Scientist: A lysine on a loop of the target, a molybdopterin-dependent oxidoreductase from a Planctomycetaceae bacterium, faces both acidic and basic side chains of a 65-residue helical minibinder.

The target sequence is: MTLQLILQQTPGMERTVTYEQLRELPHELQIDDISSLFPGRSGMGIRFGPFVRQILEYQGPLGNVELHASADQFCKVIAWDQIESQAILVYEQQGQPLPQSAGGPFRLLVPGTVLCGTGTLDNCVNVKHLDRVVLDSSPETPV

The starting binder is: NPVRRFHDSFYDNKKRVARELGEYYGKKYGLDAQDLYQIFYSIFNYIDDQLQILADAVDRLEAQQ

Folding the sequences together gives this model.
């Protein structure tokens, strides 16, 4: 029932973030109107890379990230450095939590279409109904 | 809005169709059905996004009348 996004650091900790907590994060992380980055879309988001770093309080290397939509049995795995600087976590529309019809309660969007690295899909990391993010923080993980 | 109606139908069916295709071709070609589902569902999510953008645009145009 609780609208929650889980950030799990492996090895390490798990943190849960609510809609209310996202709204309280520093203004410089917030994107008040995502239409400036994503034409045709509306809502408010937060810069995903800095958001994850702030919640986990971890500035070290990160390897792969798993982006889970557990209700859809869907998981996308990608290198963290391909999305850290550009990904936006969309979490609000019209002053309310992002509705399911818009991919809510949490949705990841990445500007542009070249981010897949394989030349396949421009939607490879635009995960709807995101509920868990798993990050590899092992300093011994090969690059 | 006929684009909205089409989008709603596509949205309601995309997961089931992706699952059915993954299982069908997984069995047919000896491939992992979950891996295939992930591929099909990614494609369908892309299409769903484009339909949603178009449906929203049509709603905005109709609201200008």
């Amino acid at each position: 029932m609780t609208l929650q996004l889980i950030l799990q650091q492996t090895p390490g900790m798990e943190r849960t973030v609510t809609y209310e907590q996202l709204r309280e994060l520093p203004h410089e992380l917030q994107i008040d109107d995502i239409s400036s980055l994503f034409p045709g879309r509306s809502g408010m988001g937060i810069r995903f890379g800095p958001f994850v770093r702030q919640i986990l309080e971890y500035q070290g290397p990160l390897g792969n990230v798993e982006l889970h939509a557990s209700a859809d049995q869907f998981c996308k795995v990608i290198a963290w450095d391909q999305i850290e600087s550009q990904a936006i976590l969309v979490y609000e529309q019209q002053g309310q939590p992002l509705p399911q019809s818009a991919g809510g309660p949490f949705r990841l969007l990445v500007p542009g279409t070249v981010l897949c690295g394989t030349g396949t899909l421009d939607n490879c990391v635009n995960v709807k109904h995101l509920d868990r993010v798993v990050l590899d923080s092992s300093p011994e993980t090969p690059v | 809005n006929p684009v909205r109606r089409f989008h709603d139908s596509f949205y309601d069916n995309k997961k089931r169709v992706a699952r059915e295709l993954g299982e069908y071709y997984g069995k047919k070609y000896g491939l992992d059905a979950q891996d295939l589902y992930q591929i099909f569902y990614s494609i369908f999510n892309y299409i769903d996004d484009q339909l949603q953008i178009l449906a929203d645009a049509v709603d905005r145009l109709e609201a200008q009348q």

How do the two meet?

Colleague: Every structure and outcome here is a computed prediction, and none comes from an assay. That lysine, K128, forms salt bridges with binder D48 and D49 on helix 2 and lies near binder K14 on helix 1. Elsewhere, binder Q34, Y37, Q38 and Y41 meet the target stretch from D72 to C75.

Scientist: What does Q38→L do to the binder?

Colleague: It is predicted to weaken binding. Q38 rests against target F74 and hydrogen bonds to the C75 backbone. Leucine's side chain cannot make that bond, which may be why the variant has no reliable placement.

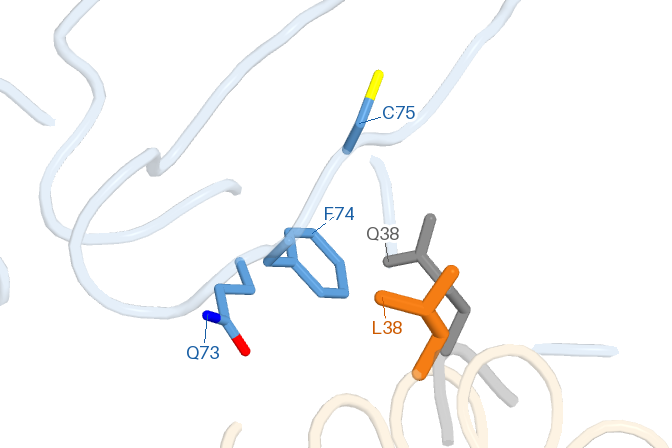
Binder Q38→L is shown with the old side chain gray, the new one orange, and target Q73, F74 and C75 blue. The close-ups each come from a single predicted structure, whose polar contacts are dashed; the text goes by what most predictions agree on, which may be fewer bonds.

Scientist: What about K15→V/D48→E?

Colleague: Computed binding goes up, making this the best design so far. On helix 1, V15 still touches target D72 but gives up lysine's salt bridge to it and hydrogen bond to the A71 backbone. E48 keeps the bridge to target K128 and also lies against it. Binder Y11 and I43 lose contact with target H129 and L121, respectively. Neither mutation can be credited alone.

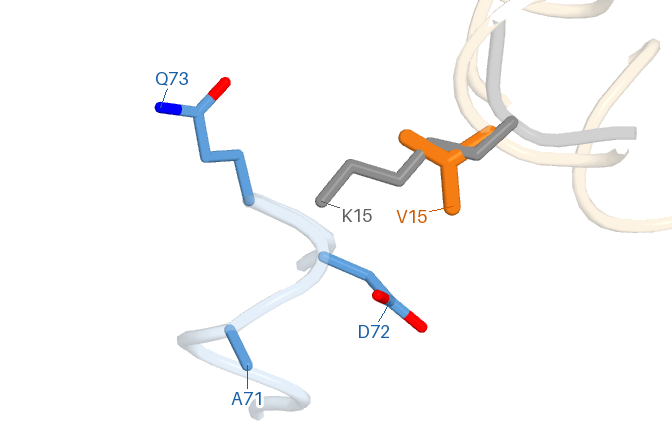
Binder K15→V is shown with target A71, D72 and Q73.

Scientist: And adding D8→E?

Colleague: That ranks better and is carried forward too. Neither side chain at this helix 1 position touches the target steadily, so the contacts do not explain the gain.

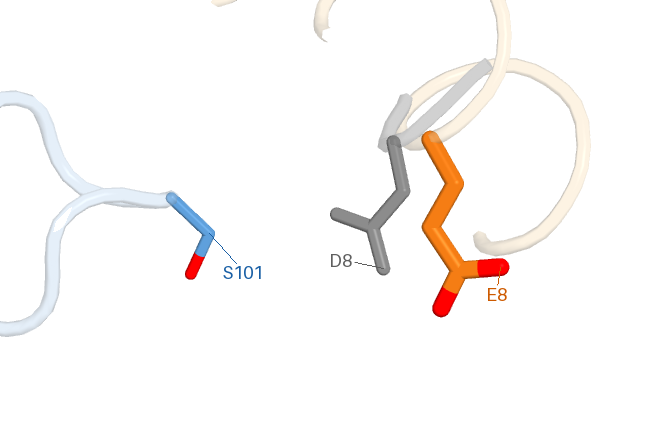
Binder D8→E is shown with target S101.

Scientist: How does Q38→N fare?

Colleague: Predicted affinity is about the same, so Q38 stays. The shorter amide preserves the contact with target F74 and the bond to the C75 backbone, suggesting that either length serves. Binder Q52 gains a bond to the target's S101 backbone, while binder I53 leaves target G40.

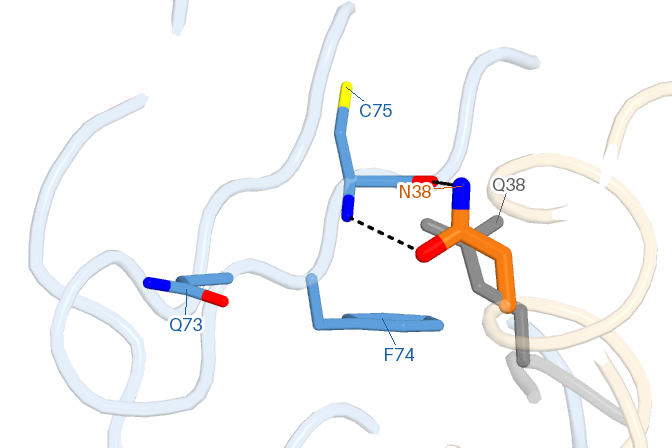
Binder Q38→N appears with target Q73, F74 and C75.

Scientist: What happens with V15→N/D49→W?

Colleague: The variant is predicted to bind far worse, and its position on the target is uncertain. Binder D49 forms salt bridges with target R41, R107 and K128, which bulky, neutral tryptophan cannot do. That is a plausible cause, though replacing V15 beside target D72 may contribute.

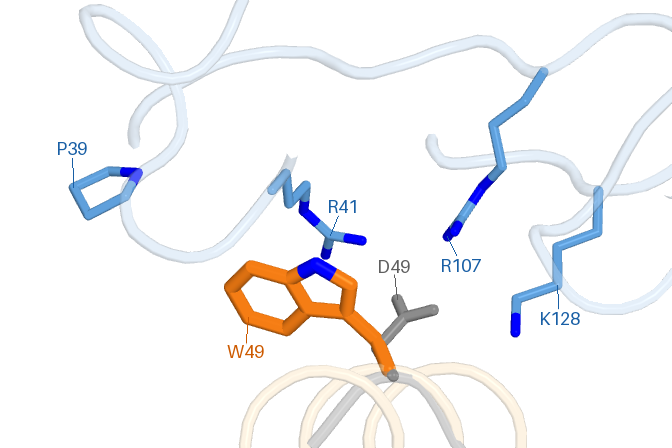
Binder D49→W is laid onto the earlier design's pose, with target P39, R41, R107 and K128.

Scientist: And K14→R/Q38→I?

Colleague: Predicted affinity is lower. R14 hydrogen bonds to target H129, as does binder Y11, which stops leaning on target Q100. I38 keeps touching target F74 but loses the C75 backbone bond. That loss fits the leucine result, although the mutations are not separated here.

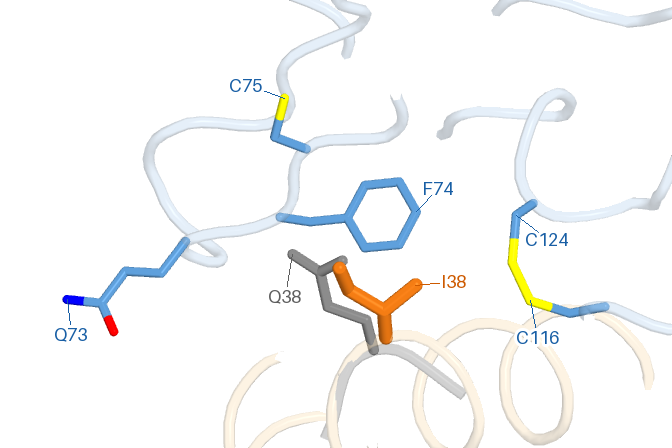
Binder Q38→I is shown with target Q73, F74, C75, C116 and C124.

Scientist: What does Y41→D do?

Colleague: Computed binding drops sharply, with no dependable pose. Binder Y41 lies against target D72 and F74 and hydrogen bonds to D72. Aspartate removes the ring and probably brings negative charge too near that acid.

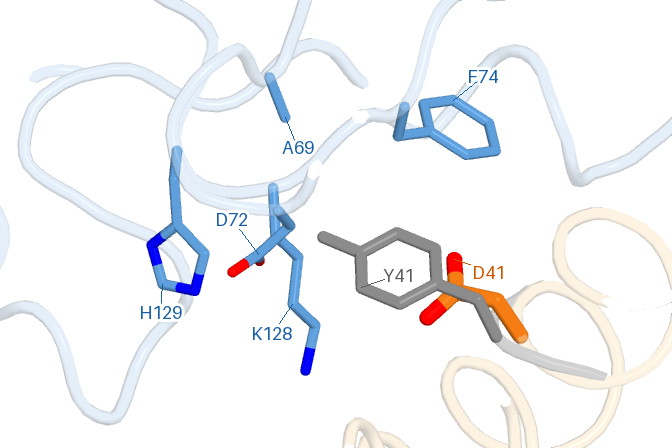
Binder Y41→D is overlaid on the earlier design's pose, with target A69, D72, F74, K128 and H129.

Scientist: How about I43→Y/D49→S?

Colleague: It ranks far worse and cannot be placed with confidence. On helix 2, I43 only grazes target L115, whereas D49 engages the target's basic cluster. Small serine lacks a charge just as tryptophan does, which points to the lost salt bridges, but the tyrosine could also be responsible.

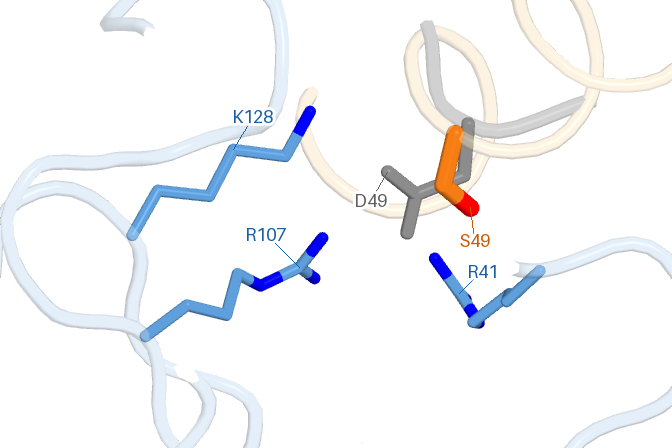
Binder D49→S is laid onto the earlier design's pose, with target R41, R107 and K128.

Scientist: What comes of N45→E?

Colleague: It is predicted to weaken binding greatly. N45, on helix 2, rests against target K128, and glutamate keeps that contact while adding a salt bridge. However, binder D49 and I53 no longer press against target R41 and G40. Perhaps another acid near E48 and D49 shifts the helix; a new salt bridge does not guarantee a gain.

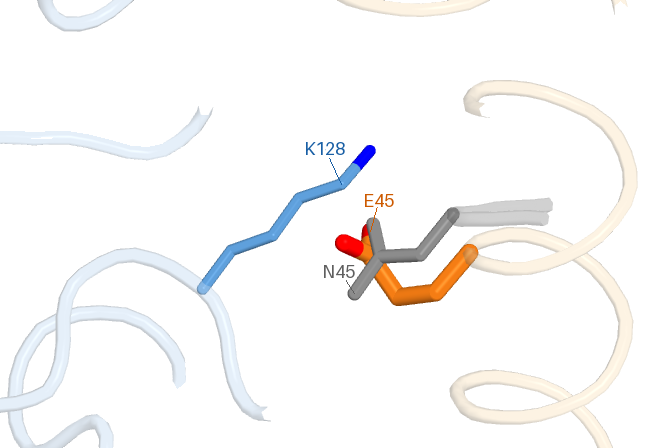
Binder N45→E appears with target K128.

Scientist: And K14→Q?

Colleague: This variant is predicted to bind worse. Glutamine replaces the like-charge pairing with target K128 by a hydrogen bond, but binder S42 loses contact with target C116. Binder Y11 also trades its existing contacts with target Q100 for ones with the Q100 backbone, K128 and H129. These shifts may outweigh the relief of repulsion.

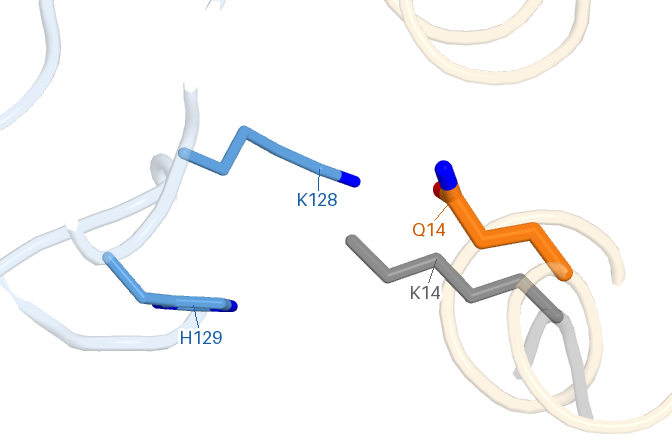
Binder K14→Q is shown with target K128 and H129.

Scientist: What about the reversion E48→D?

Colleague: Computed binding holds about level, and E48 stays. Either acid bridges to target K128, so length appears to matter little here.

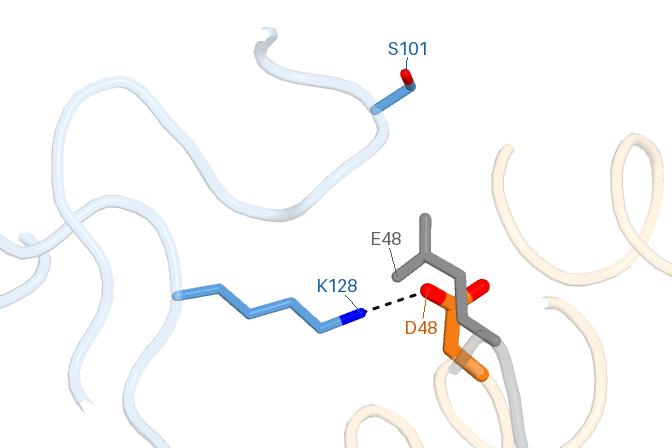
Binder E48→D is shown with target S101 and K128.

Scientist: And E48→A?

Colleague: It ranks about the same and is not adopted. Alanine scarcely reaches target K128, so this salt bridge seems dispensable. There may be compensation, since binder K14 is no longer close to K128 and binder Y11 rearranges its hydrogen bonds, reaching target H129.

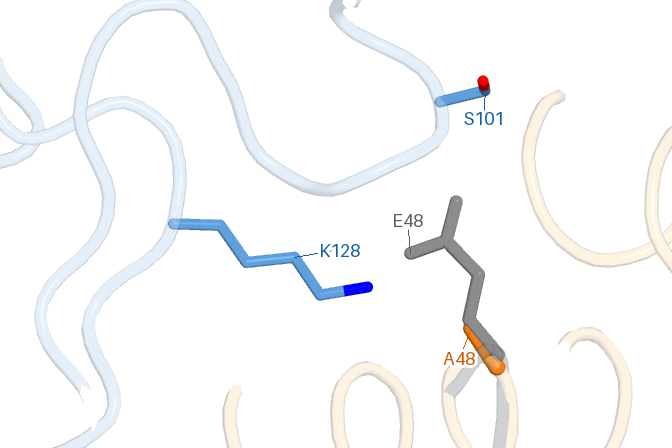
Binder E48→A appears with target S101 and K128.

Scientist: How does E48→R compare?

Colleague: Predicted affinity is far lower, and no convincing pose emerges. Since alanine is tolerated, the lost bridge is an unlikely explanation by itself. More probably, a large positive side chain is repelled by target K128.

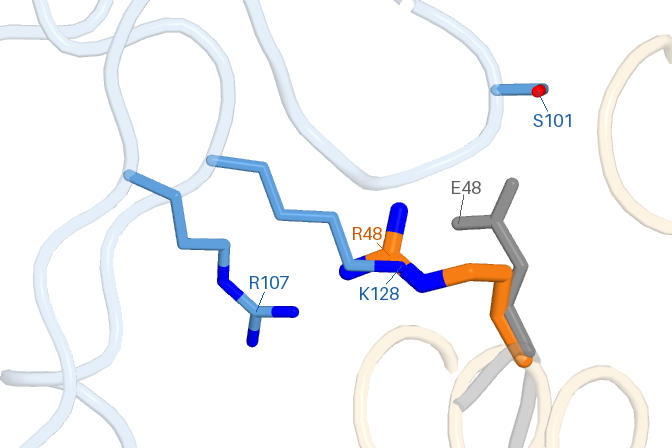
Binder E48→R is overlaid on the earlier design's pose, with target S101, R107 and K128.

Scientist: What does Y41→A do?

Colleague: The variant is predicted to bind much worse, again without a settled placement. Alanine adds no charge, so repulsion is not needed to explain the losses at this position. Both replacements suggest that tyrosine's fit against target D72 and F74, its hydrogen bond, or both are important.

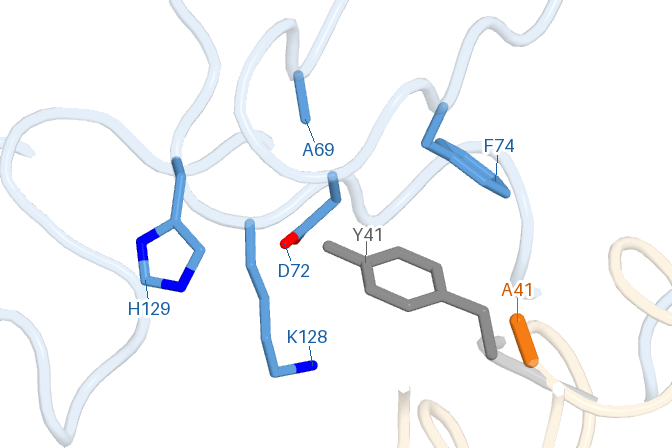
Binder Y41→A is shown with target A69, D72, F74, K128 and H129.

Scientist: What happens with I43→E?

Colleague: It is predicted to strengthen binding greatly, and it joins the best design so far. Where isoleucine only brushes target L115, glutamate lies against it and hydrogen bonds to the C116 backbone and to N123. Binder I39 now meets target C116 and G117, and the binder's S42 backbone bonds to target N123. Glutamate seems to suit this patch because its carbon stem can touch the leucine while its carboxylate accepts hydrogen bonds.

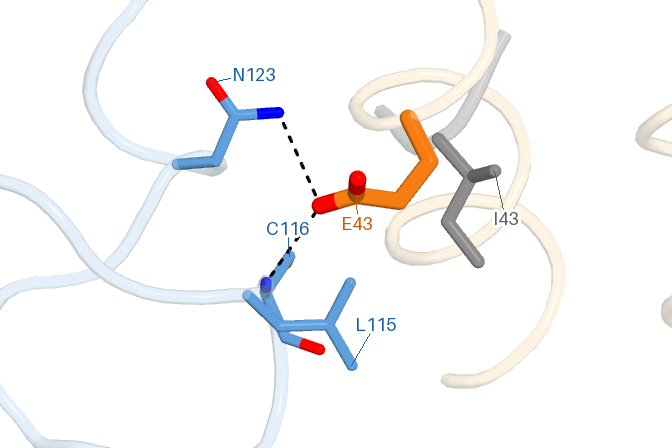
Binder I43→E is shown with target L115, C116 and N123.

Scientist: And the reversion V15→K?

Colleague: Predicted affinity is essentially unchanged, so V15 remains. Both residues touch target D72, and lysine restores the salt bridge without evident benefit. Each half of K15→V/D48→E can thus be reversed in a later design with little effect, leaving the source of that pair's gain unresolved.

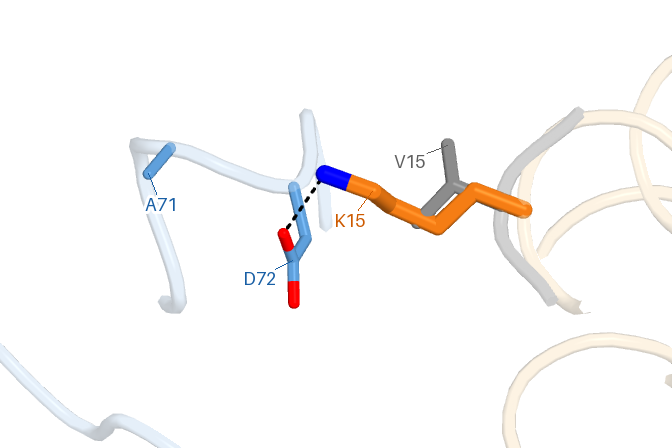
Binder V15→K appears with target A71 and D72.

Scientist: How about Q34→N/E48→K?

Colleague: Computed binding falls steeply, and the pose becomes unreliable. Binder Q34 hydrogen bonds to the target's Q73 backbone, which shorter asparagine might not reach. K48 puts positive charge where an acid pairs with target K128. The arginine result makes repulsion plausible, but the share of each mutation is unknown.

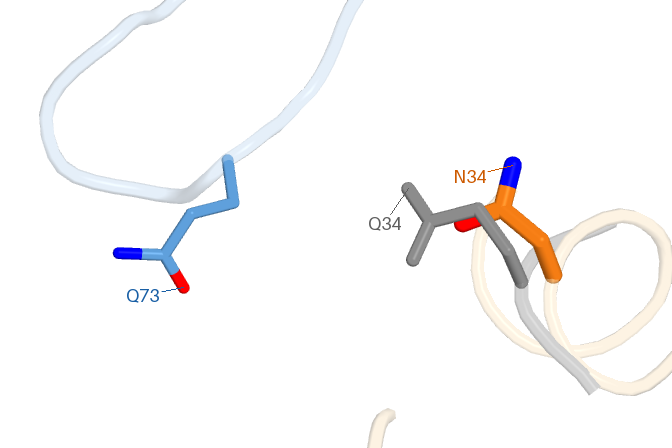
Binder Q34→N is laid onto the earlier design's pose, with target Q73.

Scientist: Which design is best overall?

Colleague: The one carrying D8→E/K15→V/I43→E/D48→E is predicted to bind far better than the start, with a confidently modelled interface.

Its sequence is: NPVRRFHESFYDNKVRVARELGEYYGKKYGLDAQDLYQIFYSEFNYIEDQLQILADAVDRLEAQQ

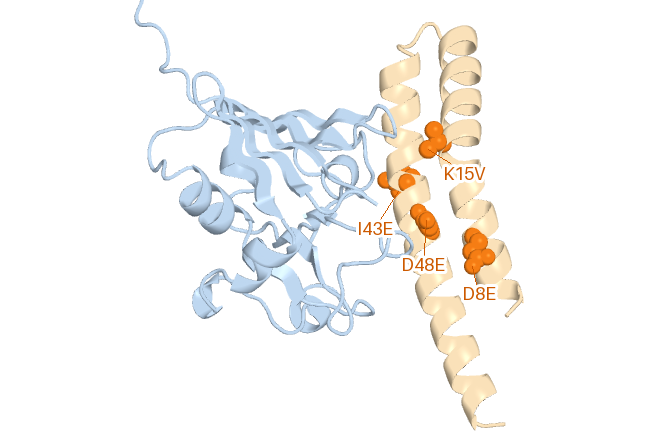
The whole final complex is shown with the target pale blue, the binder pale orange, and side chains that differ from the start as orange spheres.

Scientist: So what does this target want from a binder?

Colleague: The predictions favor an interface carried mainly by helix 2. Against the target's D72 to C75 stretch, they favor tyrosine at binder position 41 and an amide at 38 that can bond to the backbone. Glutamate at 43 suits the patch formed by target L115, C116 and N123. Aspartate at 49 appears to suit target R41, R107 and K128, though it is only ever replaced alongside another mutation.

Binder position 48 accepts either acid or alanine, and 15 accepts valine or lysine. Glutamate at 8 and lysine at 14 are preferred for less clear reasons. The predictions argue against positive charge at 48, glutamate at 45, small replacements for Y41 and branched hydrophobic side chains at 38.